Mutating an antibody Fv against Roseburia acylphosphatase

Target, acylphosphatase from Roseburia: MSENRKIRVFYQFNGYVQGVGFRYRMSHLAGYFGVTGWVRNEYDGSVQAELQGLPEEIDMIIQRLCQDRYIEICSMDRKELPLDETERGFHVKY

Starting Fv, numbered sequentially along each chain: VH: EVQLVESGGGLIQPGGSLRLSCVVSGFTLDNSQMSWIRQAPGKGLEWVSVIFLEDKIRYADSVKGRFTISRDSSQNTLYLQMNSLRAEDTAVYYCARAKADYDAWGQGTLVTVSS VL: DIQMTQSPSPLSASVGDRVTITCQASQDILDELNWYQQKPGKAPKLLIHDATDLNAGVPSRFSGSGSGTDFTFTISSLQPEDIATYYCQQIIRFPYTFGGGTKVEIK

Co-folded model of the target and the binder:
Amino acid sequence: MSENRKIRVFYQFNGYVQGVGFRYRMSHLAGYFGVTGWVRNEYDGSVQAELQGLPEEIDMIIQRLCQDRYIEICSMDRKELPLDETERGFHVKY
Amino acid sequence: EVQLVESGGGLIQPGGSLRLSCVVSGFTLDNSQMSWIRQAPGKGLEWVSVIFLEDKIRYADSVKGRFTISRDSSQNTLYLQMNSLRAEDTAVYYCARAKADYDAWGQGTLVTVSS
Amino acid sequence: DIQMTQSPSPLSASVGDRVTITCQASQDILDELNWYQQKPGKAPKLLIHDATDLNAGVPSRFSGSGSGTDFTFTISSLQPEDIATYYCQQIIRFPYTFGGGTKVEIK
Repeated sequence: MSENRKIRVFYQFNGYVQGVGFRYRMSHLAGYFGVTGWVRNEYDGSVQAELQGLPEEIDMIIQRLCQDRYIEICSMDRKELPLDETERGFHVKY
Repeated sequence: EVQLVESGGGLIQPGGSLRLSCVVSGFTLDNSQMSWIRQAPGKGLEWVSVIFLEDKIRYADSVKGRFTISRDSSQNTLYLQMNSLRAEDTAVYYCARAKADYDAWGQGTLVTVSS
Repeated sequence: DIQMTQSPSPLSASVGDRVTITCQASQDILDELNWYQQKPGKAPKLLIHDATDLNAGVPSRFSGSGSGTDFTFTISSLQPEDIATYYCQQIIRFPYTFGGGTKVEIK
């Protein structure tokens, strides 16, 4: 069943994504859905993240961020990664 | 000013098809999540579909396989192609901007599916 | 799917009354809840987003509270122009379901 198949994905988010609560909102949603990974601001103004969990729940996190009043995602780059089966929790990196 | 204007509703027999249009202005359609919501006469609101970044799409189970949401950003227009229409699809169809918590809605277009 | 249950429905009240509408989710939705006002023949209008935050231009007599599964919408002093049907909606999980609506009537 698809709900038992975790994936791991890398994202780079471009646009007005720093200083608008992006990392904290993603962290709260990840905790809600049980998605593991990390999120980090990059020097070039982008945000990078890796998310690991059920595909449907990762998509719900991304959709909810896209709907936010202050976050303006202009483009996303996405790459599937191998799972990290030892990973626990979701962390904001600095 | 944000505006959304639906069109394409009408009377159709069961099994028929219609395409609804929603012309938008005041925001960039490419970067906005857009949704269709419907309301049967005298009934409540029902979420139908959403299209979001990179044209990822979700449908309510009641319309999946029969309805197709799409957009043409060059014309600032959202579409809902409705096939294999049933009597229970009779409703006012609203387009709405899912961005910013559904803060903008059109005035709706009525679809009546009746013999 | 997450079911959203509104009560009461319908609701009758007098001008000046405090009106309270509740919305209960079948599972935790955090604060990912919108409240709408819909007048006859009109599209819904967003009043409150994120359970408690008033949308721009919405009168301060409207308020929302709650988180998790239990949410409350309040009109502190009912006005004649507040005659409408009110809906809650969750936006945490697809499909983004609405409550059944609460029709508020005067008298």

All structures and binding outcomes here are computational predictions, not experimental measurements.

1. Is heavy-chain Lys56Arg/Ala98Arg with light-chain Phe94Tyr likely to make the binder stickier toward the target? Prediction: No, likely less sticky than the starting design, which remains the running best. In CDR-H2, Arg56 keeps lysine's salt bridge to target Asp59 and its uneasy closeness to positive Arg78. Arg98, like alanine, only grazes target Gln67, while Tyr94 adds a hydrogen bond to Gln63. Heavy-chain Gln33 and Lys99 lose contacts with target Cys66, but no single mutation can be blamed.

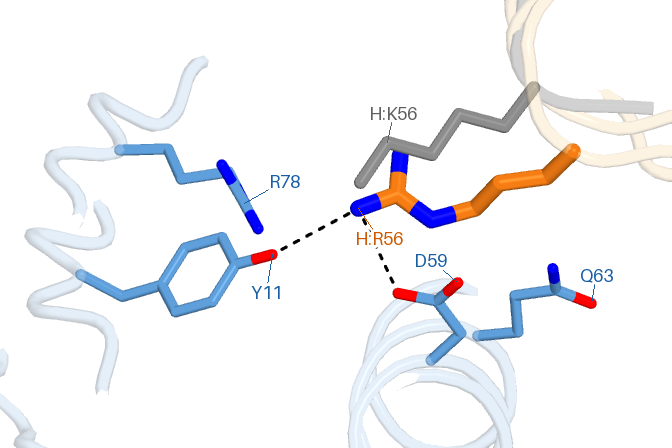
Heavy-chain Lys56Arg near target Asp59, Gln63 and Arg78, with the old side chain gray, the new one orange and target residues blue. Throughout, dashed lines are the polar contacts of just the one model drawn; the discussion ignores those that don't recur across predictions.

2. Is the variant with heavy-chain Leu53Gly and light-chain Tyr96Leu worth pursuing for binding? Prediction: No, it binds worse. Leu53 in CDR-H2 rests against target Cys66 and Met76, and glycine has no side chain to take its place. Leu96 in CDR-L3 gives up only faint contacts with target Gln63 and Gln67. The lost hydrophobic packing at position 53 is the likelier cause.

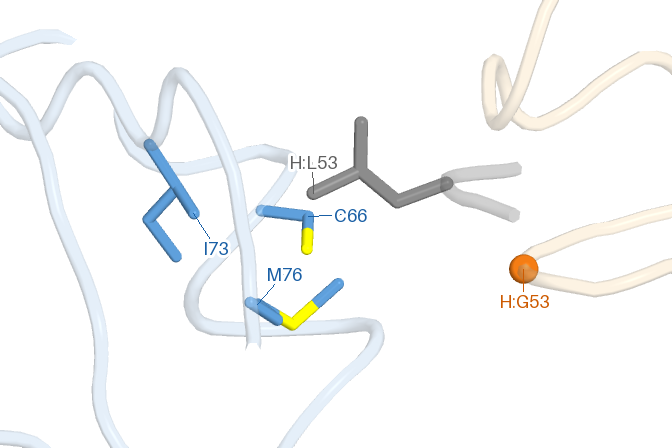
Heavy-chain Leu53Gly beside target Cys66, Ile73 and Met76.

3. Weaker or stronger: the binder with light-chain His49Asp? Prediction: Neither, and the starting design stays. This framework histidine lies against target Arg69 and hydrogen-bonds to it, whereas aspartate forms a salt bridge. The charge pair may merely repay what is lost, including heavy-chain Lys99's bonds to the target backbone.

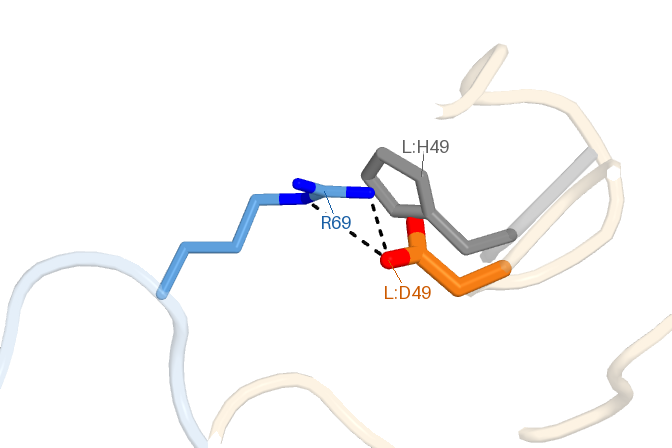
Light-chain His49Asp beside target Arg69.

4. Does light-chain Asp28Met/Glu32Tyr make this a better or a worse binder? Prediction: Neither; it stays comparable and is not kept. In CDR-L1, position 28 still contacts target Tyr32, and its hydrogen bond survives because it uses the binder's backbone. Light-chain Tyr32 trades glutamate's salt bridges with target Arg25 and Arg64 for a hydrogen bond to Arg25 and packing against Leu29 and Arg64, apparently an even exchange.

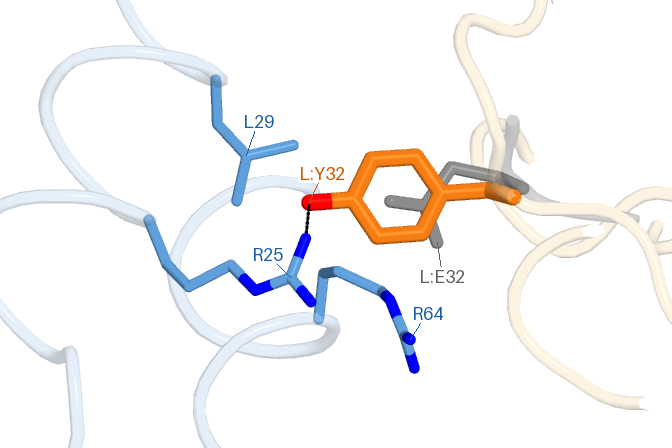
Light-chain Glu32Tyr among target Arg25, Leu29 and Arg64.

5. Is heavy-chain Phe52Ser with light-chain Ile91Glu/Ile92Leu predicted to strengthen or weaken binding? Prediction: It weakens binding greatly. In the running best, Phe52 meets target Gln63, Ile91 meets Arg64, and Ile92 meets Tyr32 and Phe33. Altering these hydrophobic supports together may be too much, but the variant cannot be placed reliably on the target, so there are no new contacts to explain the loss.

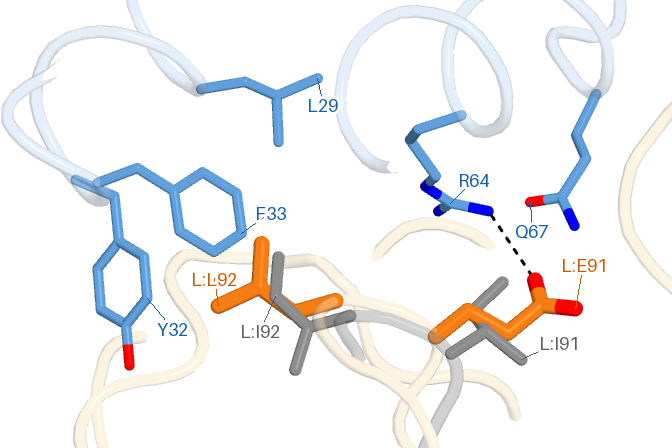
Light-chain Ile91Glu/Ile92Leu with target Leu29, Tyr32, Phe33, Arg64 and Gln67.

6. Is heavy-chain Glu54Leu with light-chain Asp31Glu/Phe94Tyr likely to make the binder stickier? Prediction: Yes, likely stickier, and it becomes the running best. Leu54 keeps the contact with target Met76, a natural partner for a nonpolar side chain, and extends to Arg78. The longer Glu31 hydrogen-bonds to target His28, where aspartate had no lasting contact. Tyr94 stays against target Met60 and hydrogen-bonds to Gln63. Phe94Tyr also appeared in the weaker first variant, so its own contribution is unclear.

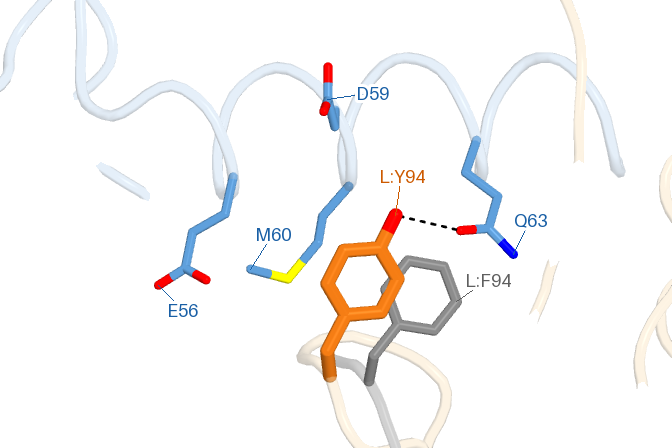
Light-chain Phe94Tyr near target Glu56, Asp59, Met60 and Gln63.

7. Is the variant with heavy-chain Lys99Tyr and light-chain Tyr94Leu worth pursuing for binding? Prediction: No, it binds worse than the new running best. Lys99 in CDR-H3 only brushes target Cys66, Gln67, Asp68 and Glu72 in that design, and tyrosine brushes just Gln67. Leu94 still touches target Met60 but has no hydroxyl for Gln63. Either mutation could be responsible, and CDR-H2 also loses some packing.

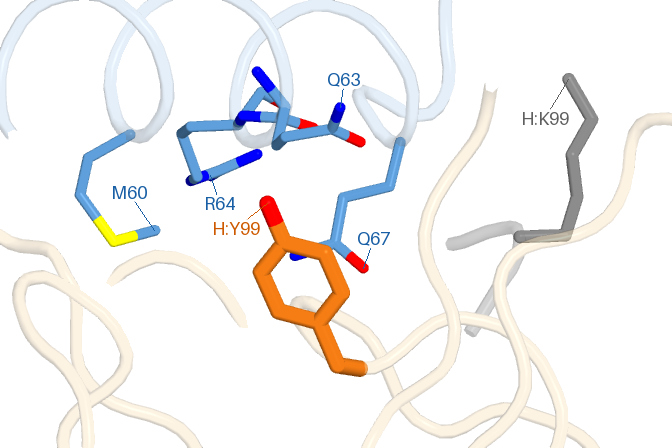
Heavy-chain Lys99Tyr near target Arg64 and Gln67, with the old binder laid onto the new pose.

8. Weaker or stronger: the binder with light-chain Leu30Asp/Glu32Leu? Prediction: Weaker. Asp30 keeps leucine's contacts with target His28 and Tyr32 and adds a hydrogen bond to His28. Leu32 lies against target Arg64 but cannot form glutamate's salt bridges to Arg25 and Arg64. Leaving these arginines without a polar partner at this position plausibly costs more than the new bond returns.

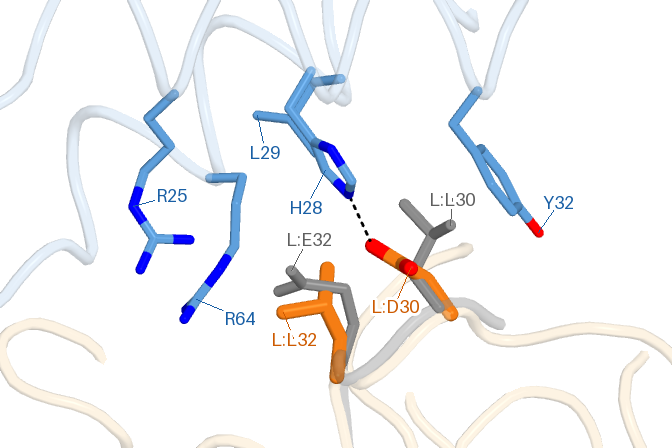
Light-chain Leu30Asp/Glu32Leu among target Arg25, His28, Leu29, Tyr32 and Arg64.

9. Does heavy-chain Leu53Gly alone make this a better or a worse binder? Prediction: A worse binder. The packing against target Cys66, Ile73 and Met76 disappears, and neighboring heavy-chain Leu54 loses hold of target Met76 and Arg78. With the mutation now isolated, the result suggests that Leu53 both covers this hydrophobic patch and steadies its loop.

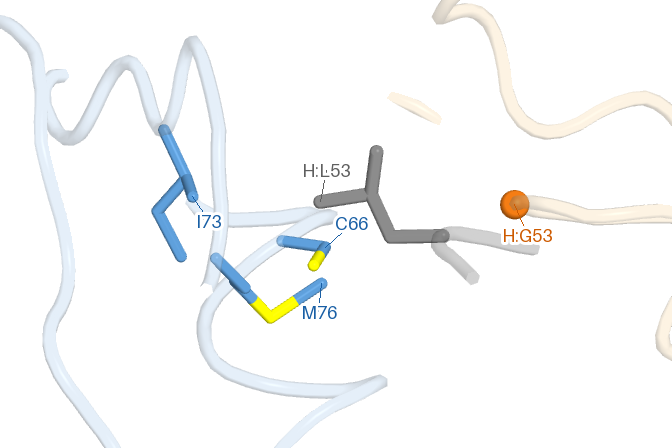
Heavy-chain Leu53Gly facing target Cys66, Ile73 and Met76.

10. Is heavy-chain Phe52Asn with light-chain Glu32Asn predicted to strengthen or weaken binding? Prediction: It weakens binding. The Phe52 ring spans target Asp59, Ile62 and Gln63 along a helix, while the smaller asparagine hardly reaches Gln63. Asn32 replaces the salt bridges to target Arg25 and Arg64 with a hydrogen bond to Arg64. Both losses may contribute.

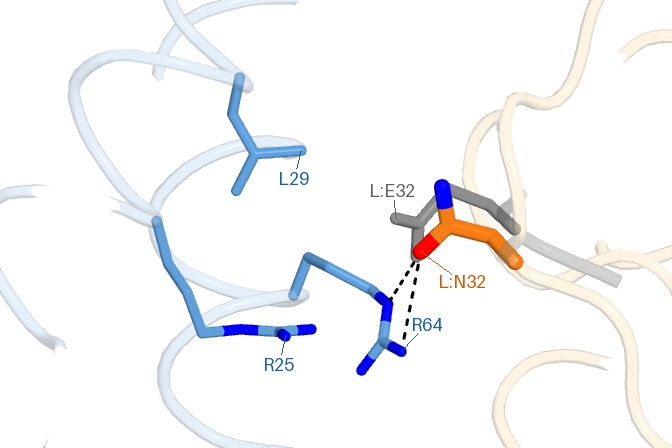
Light-chain Glu32Asn near target Arg25, Leu29 and Arg64.

11. Is heavy-chain Asp101Asn likely to make the binder stickier? Prediction: No, likely unchanged, so the running best stands. In CDR-H3, salt bridges to target Arg64 and Arg69 give way to a hydrogen bond with Arg64, and heavy-chain Ala100 loses contact with Arg69. The contacts do not explain this tolerance, though nearby light-chain acids may already satisfy Arg64.

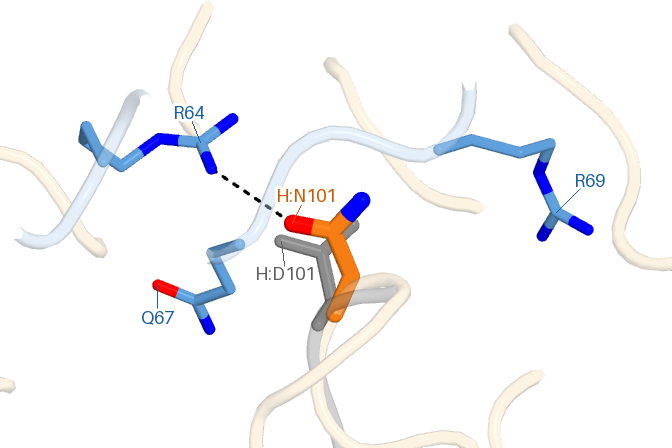
Heavy-chain Asp101Asn near target Arg64, Gln67 and Arg69.

12. Is the variant with heavy-chain Gln33Asn and light-chain Arg93His worth pursuing for binding? Prediction: No, it binds worse. Gln33 in CDR-H1 rests against target Cys66 and hydrogen-bonds to its backbone; the shorter asparagine bonds to the Gln63 backbone instead and loses that packing. His93 retains target Met60 but gives up arginine's contact with Phe33 and salt bridge to Glu57. Shorter reach at either position could explain the decline.

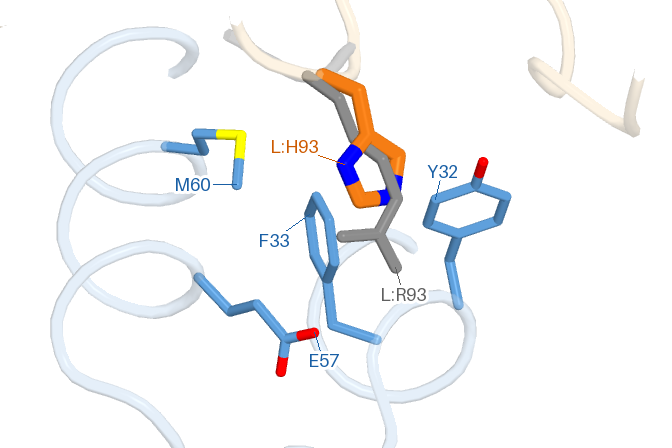
Light-chain Arg93His near target Tyr32, Phe33, Glu57 and Met60.

13. Weaker or stronger: the binder with heavy-chain Ala98Gly? Prediction: Weaker. Alanine's methyl group sits against target Gln67, and glycine makes no lasting contact. Heavy-chain Ala100 also lets go of target Arg69, so glycine may loosen CDR-H3 as well as removing a small contact.

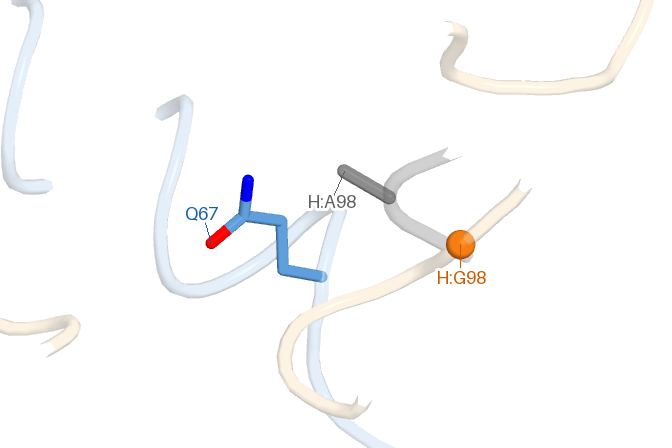
Heavy-chain Ala98Gly beside target Gln67.

14. Does heavy-chain Arg58Tyr with light-chain Ile91Asp/Tyr96Leu make this a better or a worse binder? Prediction: Neither; it stays comparable and is not kept. Tyr58 keeps the contact with target Glu56 and replaces arginine's salt bridge to Asp59 with packing and a hydrogen bond. Asp91 exchanges packing against target Arg64 for a salt bridge. Leu96 loses tyrosine's packing and hydrogen bond with target Gln63 and only skims Met60. Gains and losses may be cancelling.

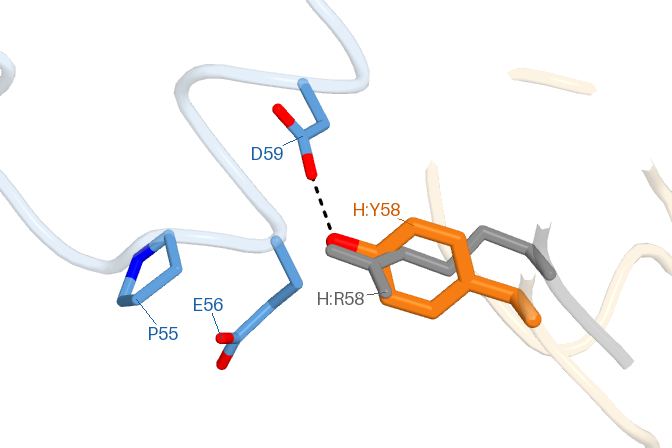
Heavy-chain Arg58Tyr beside target Pro55, Glu56 and Asp59.

15. Is heavy-chain Arg58Tyr with light-chain Tyr96Leu predicted to strengthen or weaken binding? Prediction: It strengthens binding and becomes the running best. Tyr58 again lies across target Glu56 and Asp59 and hydrogen-bonds to Asp59, while Leu96 hardly touches the target. The ring's broader contact is a plausible source of the gain, though neither mutation is tested alone. This variant differs from the previous one only in keeping light-chain Ile91, so isoleucine appears to suit target Arg64 better than aspartate, despite the salt bridge.

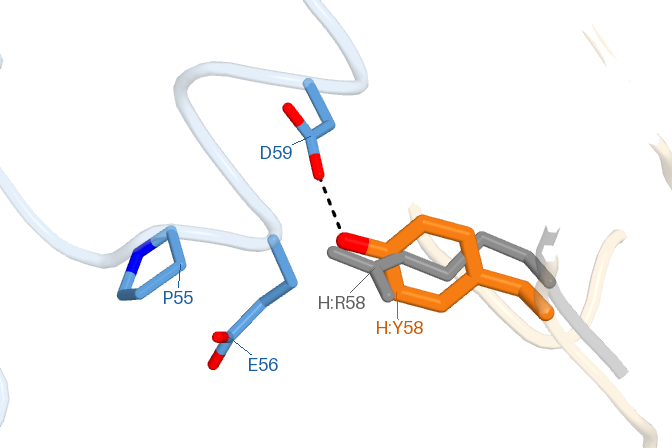
Heavy-chain Arg58Tyr with target Pro55, Glu56 and Asp59.

16. Is heavy-chain Gln33Val likely to make the binder stickier? Prediction: Yes, likely stickier, and it is kept. In the running best, glutamine only grazes target Gln63, Cys66 and Gln67, whereas valine fits against all of them. A compact, branched nonpolar side chain seems to suit this helix face better than a flexible amide. Heavy-chain Asn31 also gains contact with target Cys74, and heavy-chain Phe52 with Ile62.

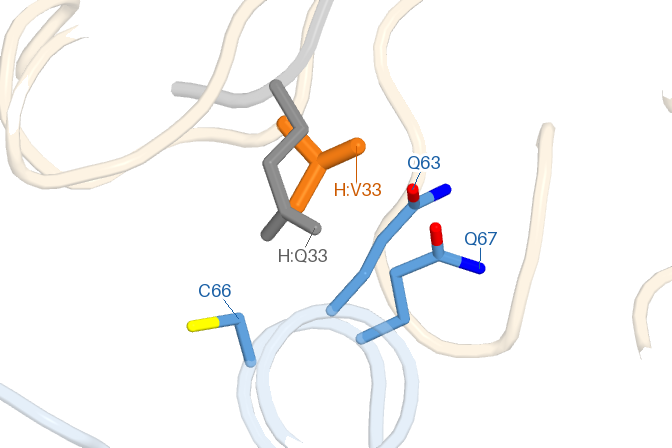
Heavy-chain Gln33Val against target Gln63, Cys66 and Gln67.

This last variant is the best overall, carrying heavy-chain Gln33Val/Glu54Leu/Arg58Tyr and light-chain Asp31Glu/Phe94Tyr/Tyr96Leu. It is predicted to bind far better than the starting design, and its interface is modelled with confidence.

Final Fv: VH: EVQLVESGGGLIQPGGSLRLSCVVSGFTLDNSVMSWIRQAPGKGLEWVSVIFLLDKIYYADSVKGRFTISRDSSQNTLYLQMNSLRAEDTAVYYCARAKADYDAWGQGTLVTVSS VL: DIQMTQSPSPLSASVGDRVTITCQASQDILEELNWYQQKPGKAPKLLIHDATDLNAGVPSRFSGSGSGTDFTFTISSLQPEDIATYYCQQIIRYPLTFGGGTKVEIK

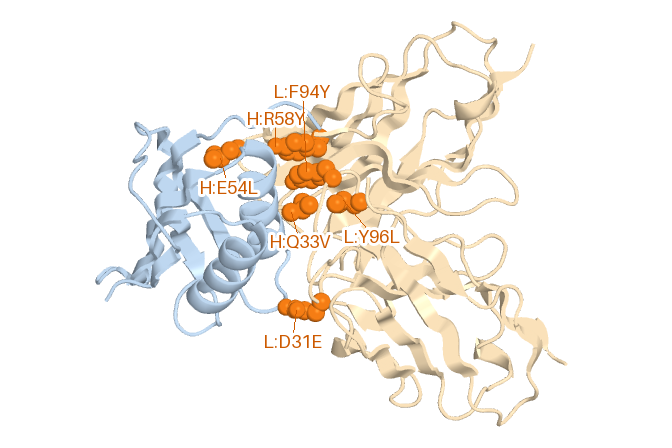
The whole final complex, with the target pale blue, the binder pale orange and the side chains that differ from the start as orange spheres.

The predictions favor close packing along the target helix from Glu56 to Gln67 and on the neighboring strand residues Ile73 and Met76. On the heavy chain, single mutations support valine at 33, leucine at 53 and alanine at 98. Combined mutations suggest aromatic rings at 52 and 58 and leucine at 54.

On the light chain, the predictions favor Ile91 against target Arg64 and, less certainly, Tyr94 at Met60 and Gln63, Arg93 at Phe33 and Glu57, and Glu31 at His28. Light-chain position 32 seems to need a side chain that reaches both Arg25 and Arg64 of the target, as glutamate and tyrosine do.

The predictions argue against glycine at heavy-chain 53 or 98 and against combinations that shrink heavy-chain Phe52. Salt bridges alone are a poor guide: adding one at light-chain 49 or 91 brings no predicted gain, and neutralizing heavy-chain Asp101 brings no clear loss.